Side-chain replacements in a nanobody against a putative peroxiredoxin

The target was a putative peroxiredoxin from an unclassified Hydrogenobaculum.

Target sequence: MNILIVVTSNPFSKDFDSVYKLSKALVGKADVTIFLSGNGTYWLSYDMTKQFLDIGVKIIYCAHSARQRGIEESIKSQNFISSSSYDMFRKISEFDKVINFN

Starting nanobody (numbered sequentially along the chain): EVQLVESGGGLVQPGGSLRLSCAASGRSLIEFNTGWFRQAPGQEREFVALIGGSDGITDYSDSAKGRFTISRDNAKNTVYLQMNSLKPEDTGVYFCAAASFEGGLSAYWGQGTQVTVSS

Folding the sequences together gives this model.
């Protein structure tokens, strides 16, 4: 079972803790991928975001959104995967569930 | 809300051509990445082609490159797939999809149109 969580809210909203709790409950039962786009790309510069990798969550981000926000040089892990909305469009049929946090 | 209606499918011989249309209502397709997926019986849906909403950049699957062309007519709010040099392995139901990742993933699918390539 493949679950996509799409995050466009910044890491200092209440969504950060909510997404972490959700992800922690799902790992081991499903494959969890987070796609960071828009203001969600600010998560890439937040040290606490690496804890998602520790629990086995894949983190992918929109490179264009990150560039627009000037955070590319501040990305805290090389294990965050650079991607695009085009790459994600190619794969939209591969996910069984999509959950949005805005 | 977006509604997508595909048309233009049919039966063609190998080497033939078809042009699929995906007419959208509700919102402008310039707001979305829009494209085509196909599904053969017993198979998963597979990506065929996309056109970007804001920049109009196109992308294709390996099997579509060089044979298929995606285009958009903004005045008609319609996306087209020109399919040339059709092969039996192109047979399937072709679905139009529109997706935006602004404010989360919003994705819309058409009902599909059948394409059959057979002699």
């Amino acid at each position: 079972m493949n679950i996509l969580i799409v995050v466009t809210s910044n890491p200092f909203s209440k969504d950060f803790d909510s997404v972490y709790k959700l992800s922690k409950a799902l790992v081991g039962k499903a494959d969890v991928t987070i796609f960071l786009s828009g203001n969600g790309t600010y998560w890439l510069s937040y040290d606490m975001t690496k804890q998602f990798l520790d629990i086995g969550v894949k983190i992918i981000y929109c490179a264009h959104s990150a560039r627009q926000r000037g955070i590319e040089e501040s990305i805290k892990s090389q294990n965050f995967i650079s991607s695009s909305s085009y790459d994600m469009f190619r794969k939209i049929s591969e996910f069984d569930k999509v959950i949005n946090f805005n | 809300e977006v509604q997508l209606v595909e048309s233009g499918g049919g039966l063609v011989q190998p080497g033939g051509s078809l042009r699929l249309s995906c007419a959208a209502s509700g919102r402008s397709l310039i707001e979305f990445n829009t494209g085509w997926f196909r599904q053969a019986p017993g198979q998963e849906r597979e990506f065929v082609a996309l056109i970007g909403g804001s920049d109009g950049i196109t992308d294709y699957s390996d099997s579509a490159k060089g044979r298929f062309t995606i285009s958009r007519d903004n005045a008609k709010n319609t996306v087209y797939l020109q399919m040339n040099s059709l092969k039996p392995e192109d047979t399937g139901v072709y679905f139009c999809a529109a997706a935006s990742f602004e404010g989360g993933l919003s994705a819309y699918w058409g009902q599909g149109t059948q394409v059959t390539v057979s002699s």

Nothing was measured in the laboratory; all structures and effects on binding are a model's predictions.

1. The replacement L105I, in the binder's CDR3, ranked worse than the starting design, which remained the baseline. Isoleucine kept leucine's contact with target V98 and its backbone hydrogen bond to target N100, and also reached target V6. Binder F101, however, exchanged target F35 for F89. Isoleucine branches close to the backbone and may have shifted the loop, although the contacts did not clearly explain the decline.

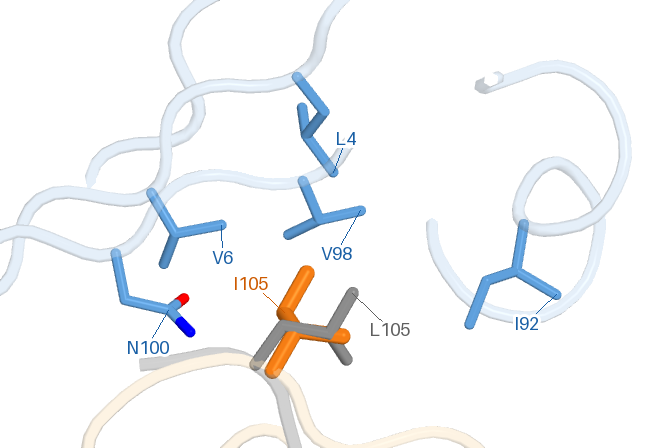
L105I is shown near target V6, V98 and N100, with the old side chain gray, the new one orange and target residues blue. Each close-up shows one of several predicted models, with close polar atoms joined by dashes; some don't hold up in repeat predictions, and the text doesn't count them.

2. Together, I57V in CDR2 and A99F and F101Y in CDR3 gave a far poorer predicted binder and were discarded. Binder V57 settled against target Y86, and F99 added target I92 to alanine's contact with F89. Binder Y101 hydrogen-bonded to the backbone of target S85 but lost F35, while binder A97 lost target F89. Crowding from the new ring, or a hydroxyl in a largely nonpolar site, could have been responsible.

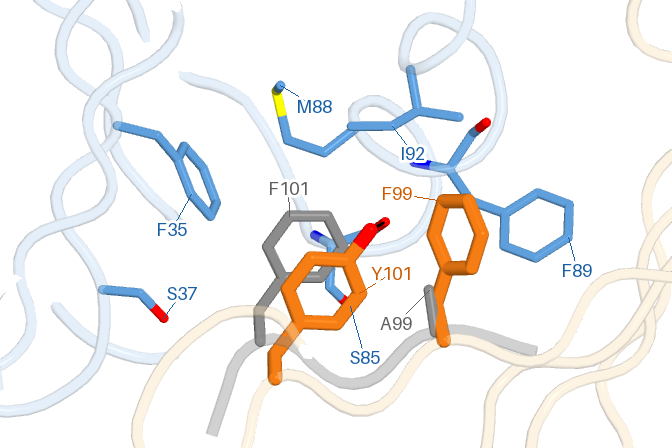
F101Y and A99F are shown with target F35, S85, M88, F89 and I92.

3. The combination of I30T in CDR1 with S54R and I57Y in CDR2 ranked better and became the baseline. Binder positions 30 and 54 had no lasting contact with the target before or after. Y57 rested against target Y86, which isoleucine had only grazed, and framework residue W109 gained target S93. Aromatic packing was a plausible benefit, but no single replacement could be credited.

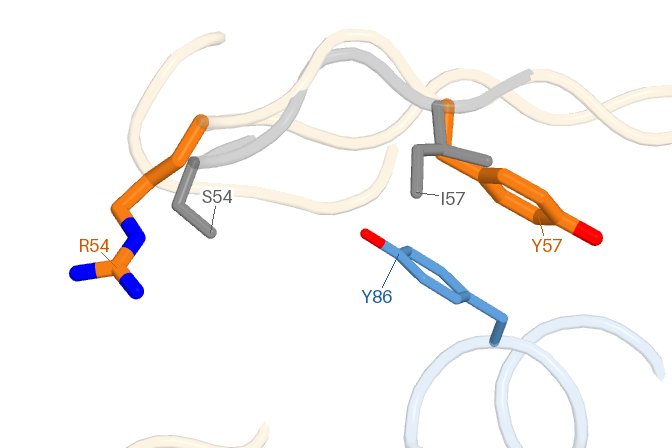
I57Y and S54R are shown with target Y86.

4. With N33S in CDR1 and D55V in CDR2, the design ranked about the same, and the baseline stood. Binder N33 had hydrogen-bonded to target S85 and touched Y86 and F89; the shorter serine kept only F89. Valine could not reproduce the hydrogen bond from binder D55 to target Y86. These polar bonds apparently contributed little, perhaps because water could satisfy the same groups.

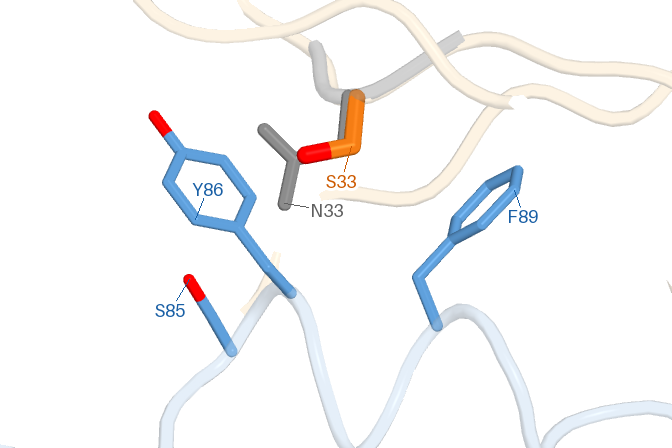
N33S is shown with target S85, Y86 and F89.

5. On its own, N33I was predicted to stabilize the complex and was carried forward. Isoleucine gave up the hydrogen bond to target S85 but lay against S85, Y86 and F89 on the target's helix. The gain came even though binder G104 lost its backbone hydrogen bond to target N102. A nonpolar side chain probably suited the neighboring aromatic rings better than an amide, which is costly to strip of water.

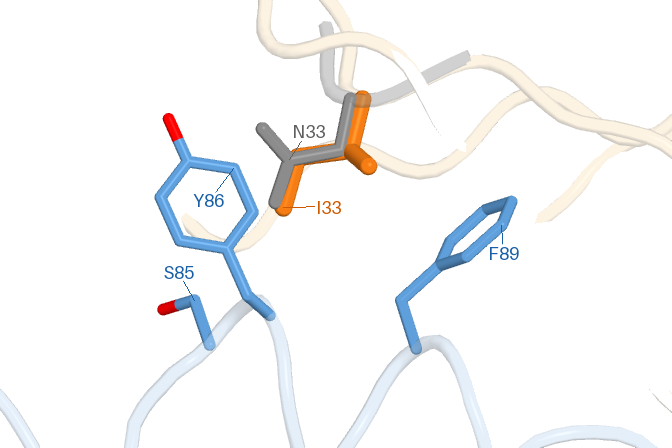
N33I is shown beside target S85, Y86 and F89.

6. The next step combined S28T and I33D in CDR1 with Y57I in CDR2; it ranked worse and was dropped. Binder position 28 stayed clear of the target, and I57 still met target Y86. Binder D33 touched target Y86 and F89 but lost S85, while binder A97 and F101 lost target F89 and F35, respectively. A carboxylate against aromatic rings was the likeliest liability, though it was not tested alone.

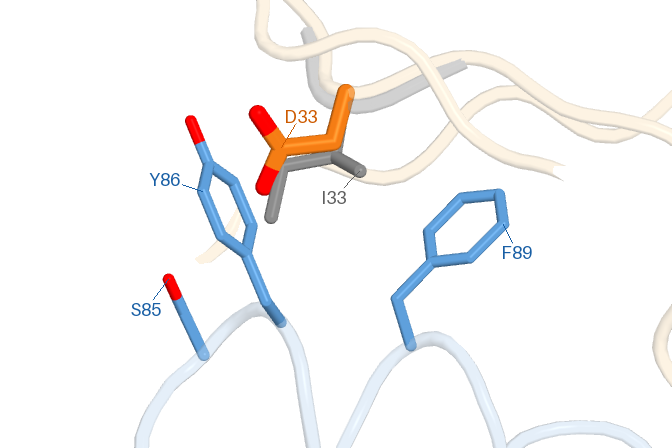
I33D is shown with target S85, Y86 and F89.

7. A99Y, in CDR3, yielded a poorer predicted binder and was not kept. Tyrosine preserved alanine's contact with target F89 and added a hydrogen bond to target N100. Its surroundings rearranged: binder F101 reached target V6, and G104 took over from G103 in bonding to target N102, but binder F47 lost target F89 and L105 lost target V98. As in step 2, a large ring here may have displaced its neighbors.

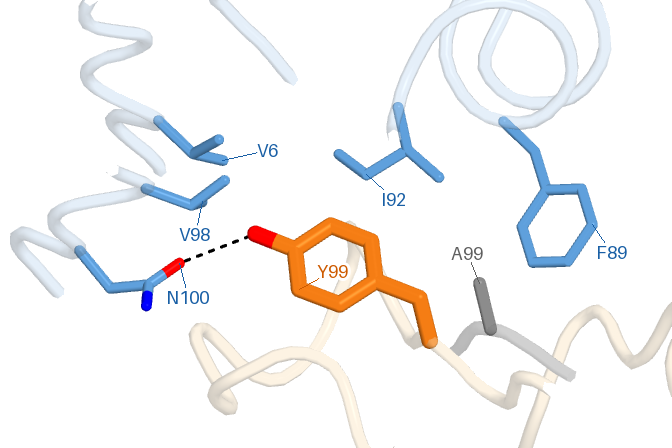
A99Y is shown among target V6, F89, I92, V98 and N100.

8. D59Y, in CDR2, left the ranking essentially unchanged, so aspartate was retained. The salt bridge to target R90 gave way to a hydrogen bond and packing between tyrosine and that arginine, and binder Y60 lost its backbone bond to R90. Arginine can pair with either a carboxylate or an aromatic ring, and the two arrangements seemed comparable here.

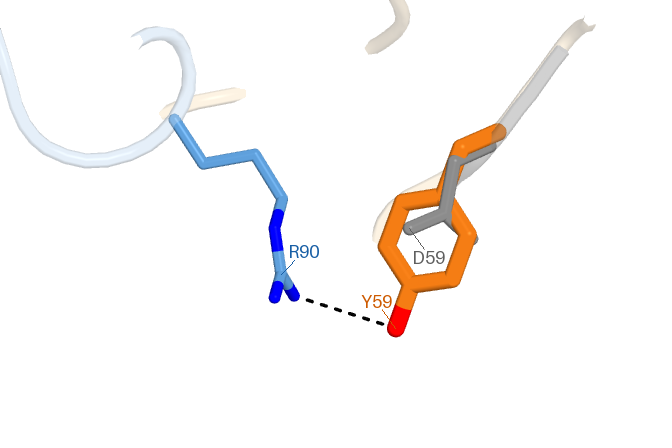
D59Y is shown with target R90.

9. The CDR3 pair S100N and A107G was predicted to stabilize the complex and entered the baseline. Binder position 100 stayed off the target, while position 107 went from brushing target I92 to brushing V98. The larger changes lay elsewhere. Binder F101 gained target V6 and I92, and binder E102 formed a backbone hydrogen bond to target S37, although binder F47, Y60 and G103 lost contacts with target F89, R90 and N102, respectively. The pair probably acted indirectly, by letting the loop seat differently.

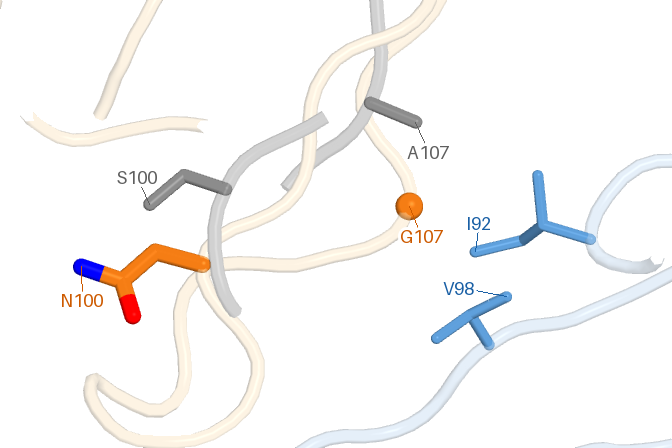
A107G and S100N are shown with target I92 and V98.

10. A98G with G104T, both in CDR3, ranked worse, leaving the baseline in place. Binder position 98 only skimmed target F89 in either form. In the baseline, G104 again had its backbone hydrogen bond to target N102; threonine merely leaned against that residue. Binder E102 gained a hydrogen bond to target S65, and L105 one to target N100, but E102 lost target S37, G38 and a salt bridge with R69. The loop may have needed glycine's backbone freedom at 104.

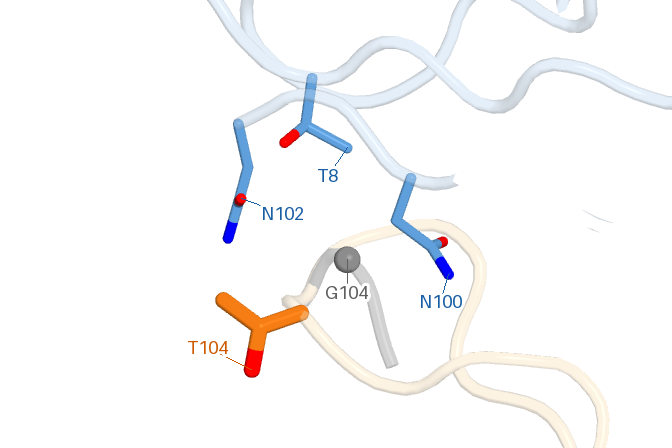
G104T is shown with target T8, N100 and N102.

11. The single CDR3 replacement F101L was predicted to destabilize the complex and was rejected. Phenylalanine had spanned target V6 and F35 on the strands and S85, M88, F89 and I92 on the helix. Leucine kept only F35, S85 and M88, and adjacent binder E102 lost target S37, G38 and R69. Hydrophobicity alone seemed insufficient: the broad ring probably both filled the site and positioned the loop.

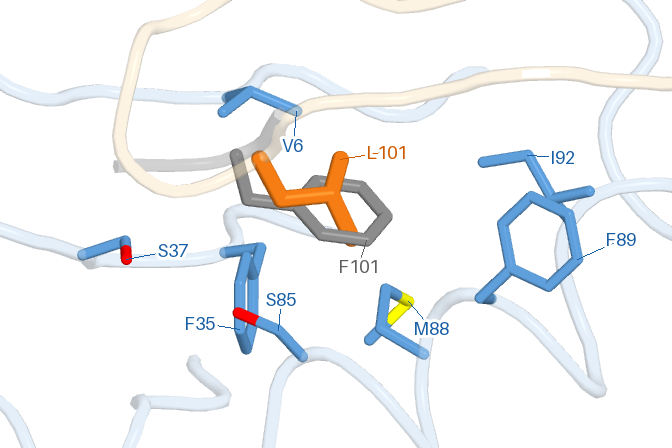
F101L is shown among target V6, F35, S37, S85, M88, F89 and I92.

12. A variant carrying G35K in CDR1 with L105G and G107A in CDR3 ranked far worse and was set aside. In the baseline, these binder positions had lightly touched target F89, N100 and V98, respectively. The variant could not be placed reliably on the target, so its contacts were unknown. A long, charged lysine near target F89 was one possible cause, and an altered CDR3 shape another.

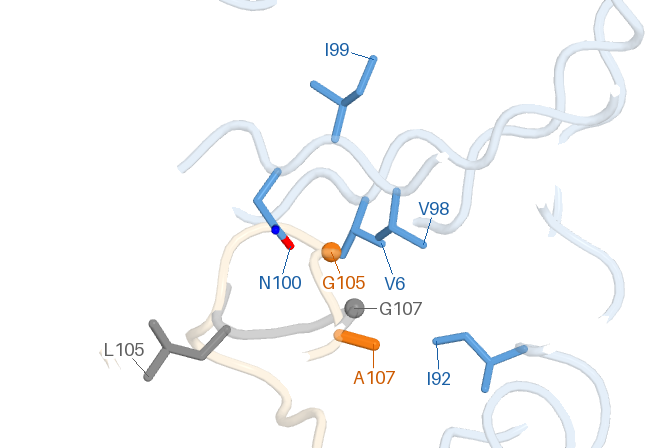
L105G and G107A are shown near target V6, I92, V98 and N100, with the variant laid onto the earlier design's pose.

13. G52M in CDR2, combined with A98L and F101T in CDR3, produced a far poorer predicted binder, also discarded. No dependable binding arrangement emerged. Binder G52 and A98 had been in marginal contact with target Y86 and F89, whereas F101 had been extensively packed. Losing that ring probably hurt, given step 11, but the added bulk at the other positions could also have contributed.

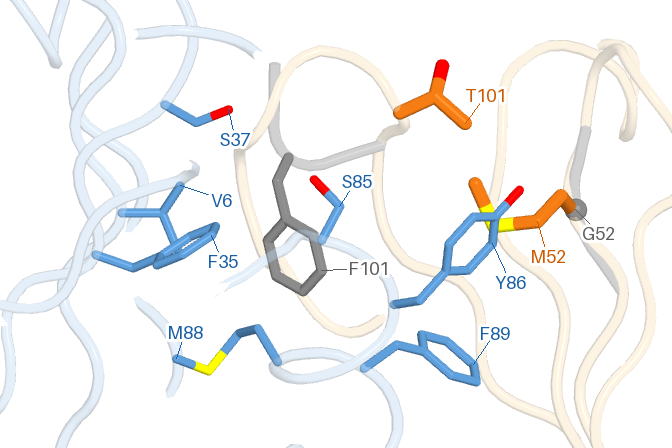
F101T and G52M are shown near target F35, Y86, M88 and F89, with the variant laid onto the earlier design's pose.

14. I33V, G52D and G104E, one in each CDR, were together predicted to destabilize the complex greatly, and the baseline was kept. The shorter binder V33 lost target S85. Binder D52 formed a hydrogen bond to target Y86, but D55 lost its own. Binder E104 lacked glycine's backbone bond to target N102, and binder E102 lost target S37 and G38. Replacing two glycines with acidic residues may have strained the loops.

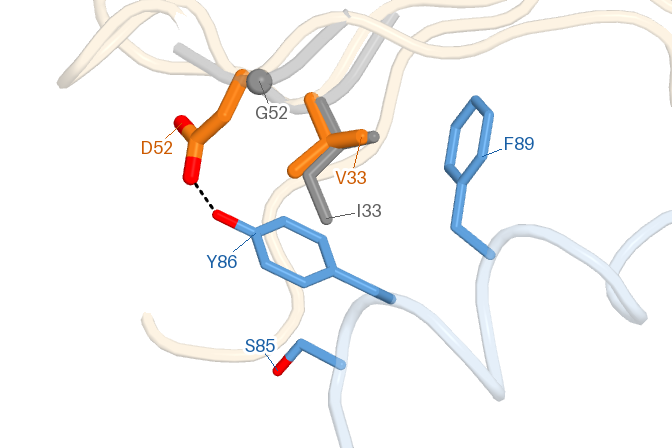
I33V and G52D are shown with target S85, Y86 and F89.

15. Combining I33Y in CDR1 with A97Y and G104T in CDR3 gave a design that ranked far worse and was not adopted. Binder Y33 touched the same target residues as isoleucine, and Y97 added target I92 to F89. T104 lost the backbone bond to target N102, and binder E102 lost target S37, G38 and R69, as in step 10. Two new rings around target F89 may have compounded that disturbance.

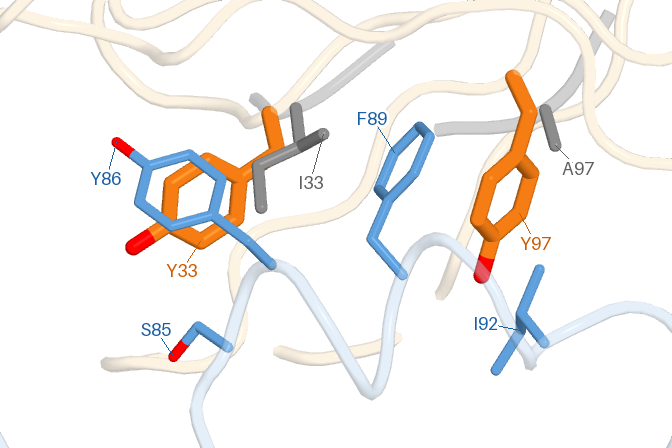
I33Y and A97Y are shown with target S85, Y86, F89 and I92.

16. G52R in CDR2 with A97S and A98I in CDR3 made a poorer predicted binder, and none was retained. Binder S97 still touched target F89, and I98 stayed marginal to it. Binder R52 lay against target Y86 and hydrogen-bonded to it, but binder L50, D55 and Y57 all lost their contacts with that tyrosine. Arginine appeared to displace existing partners rather than reinforce them.

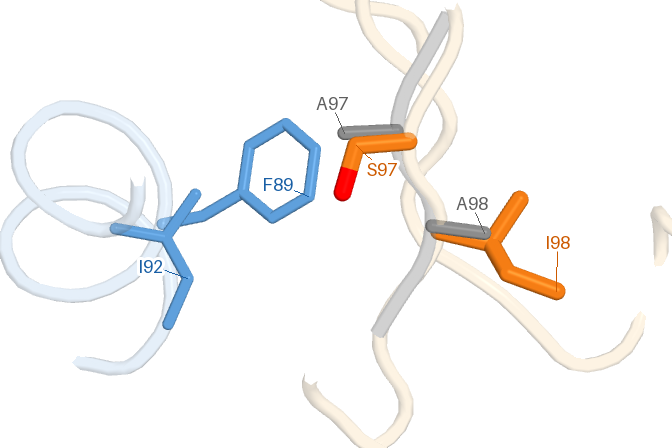
A97S and A98I are shown with target F89 and I92.

17. Y57D, in CDR2, gave a comparable predicted binder, and the baseline kept tyrosine. Aspartate still contacted target Y86. A ring was thus apparently unnecessary at this binder position, which weakened aromatic packing as the explanation for step 3.

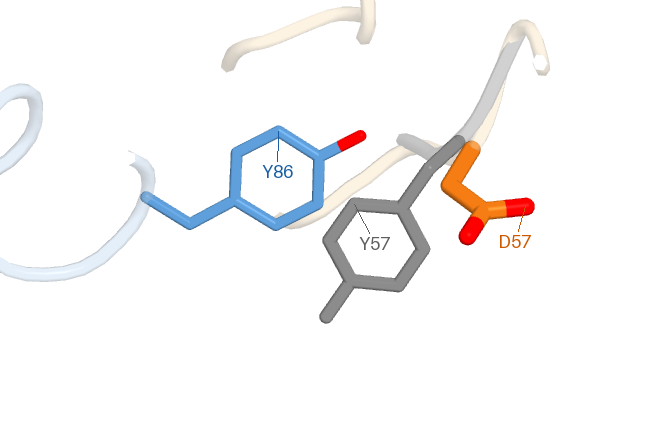
Y57D is shown with target Y86.

The best design came from step 9 and carried I30T, N33I, S54R, I57Y, S100N and A107G. It ranked far better than the start, and its interface was predicted with confidence.

Final nanobody: EVQLVESGGGLVQPGGSLRLSCAASGRSLTEFITGWFRQAPGQEREFVALIGGRDGYTDYSDSAKGRFTISRDNAKNTVYLQMNSLKPEDTGVYFCAAANFEGGLSGYWGQGTQVTVSS

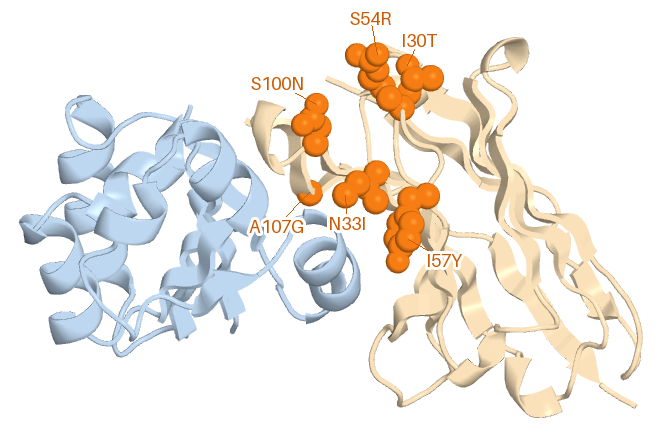
The final complex is shown with the target pale blue, the binder pale orange and the side chains that differ from the start as orange spheres.

The predictions favored a binder that covered the target helix from S85 to S93, especially Y86 and F89, with mostly nonpolar side chains. Isoleucine at binder position 33 and phenylalanine at 101 had the clearest support from single replacements. Binder F37, L50 and W109 also lined this helix but were never varied. Around that core, binder E102 paired with target R69, CDR3 backbone groups bonded to target S37, N100 and N102, and target R90 accepted either aspartate or tyrosine at binder position 59. Binder position 57 tolerated both of those residues too.

The predictions disfavored shrinking binder F101 or placing a ring at 99. Less certainly, because the replacements came in groups, they argued for keeping glycine at binder positions 35, 52 and 104 and alanine at 97 and 98, and against a negative charge at 33. A new hydrogen bond was no advantage when it came at the expense of neighboring contacts.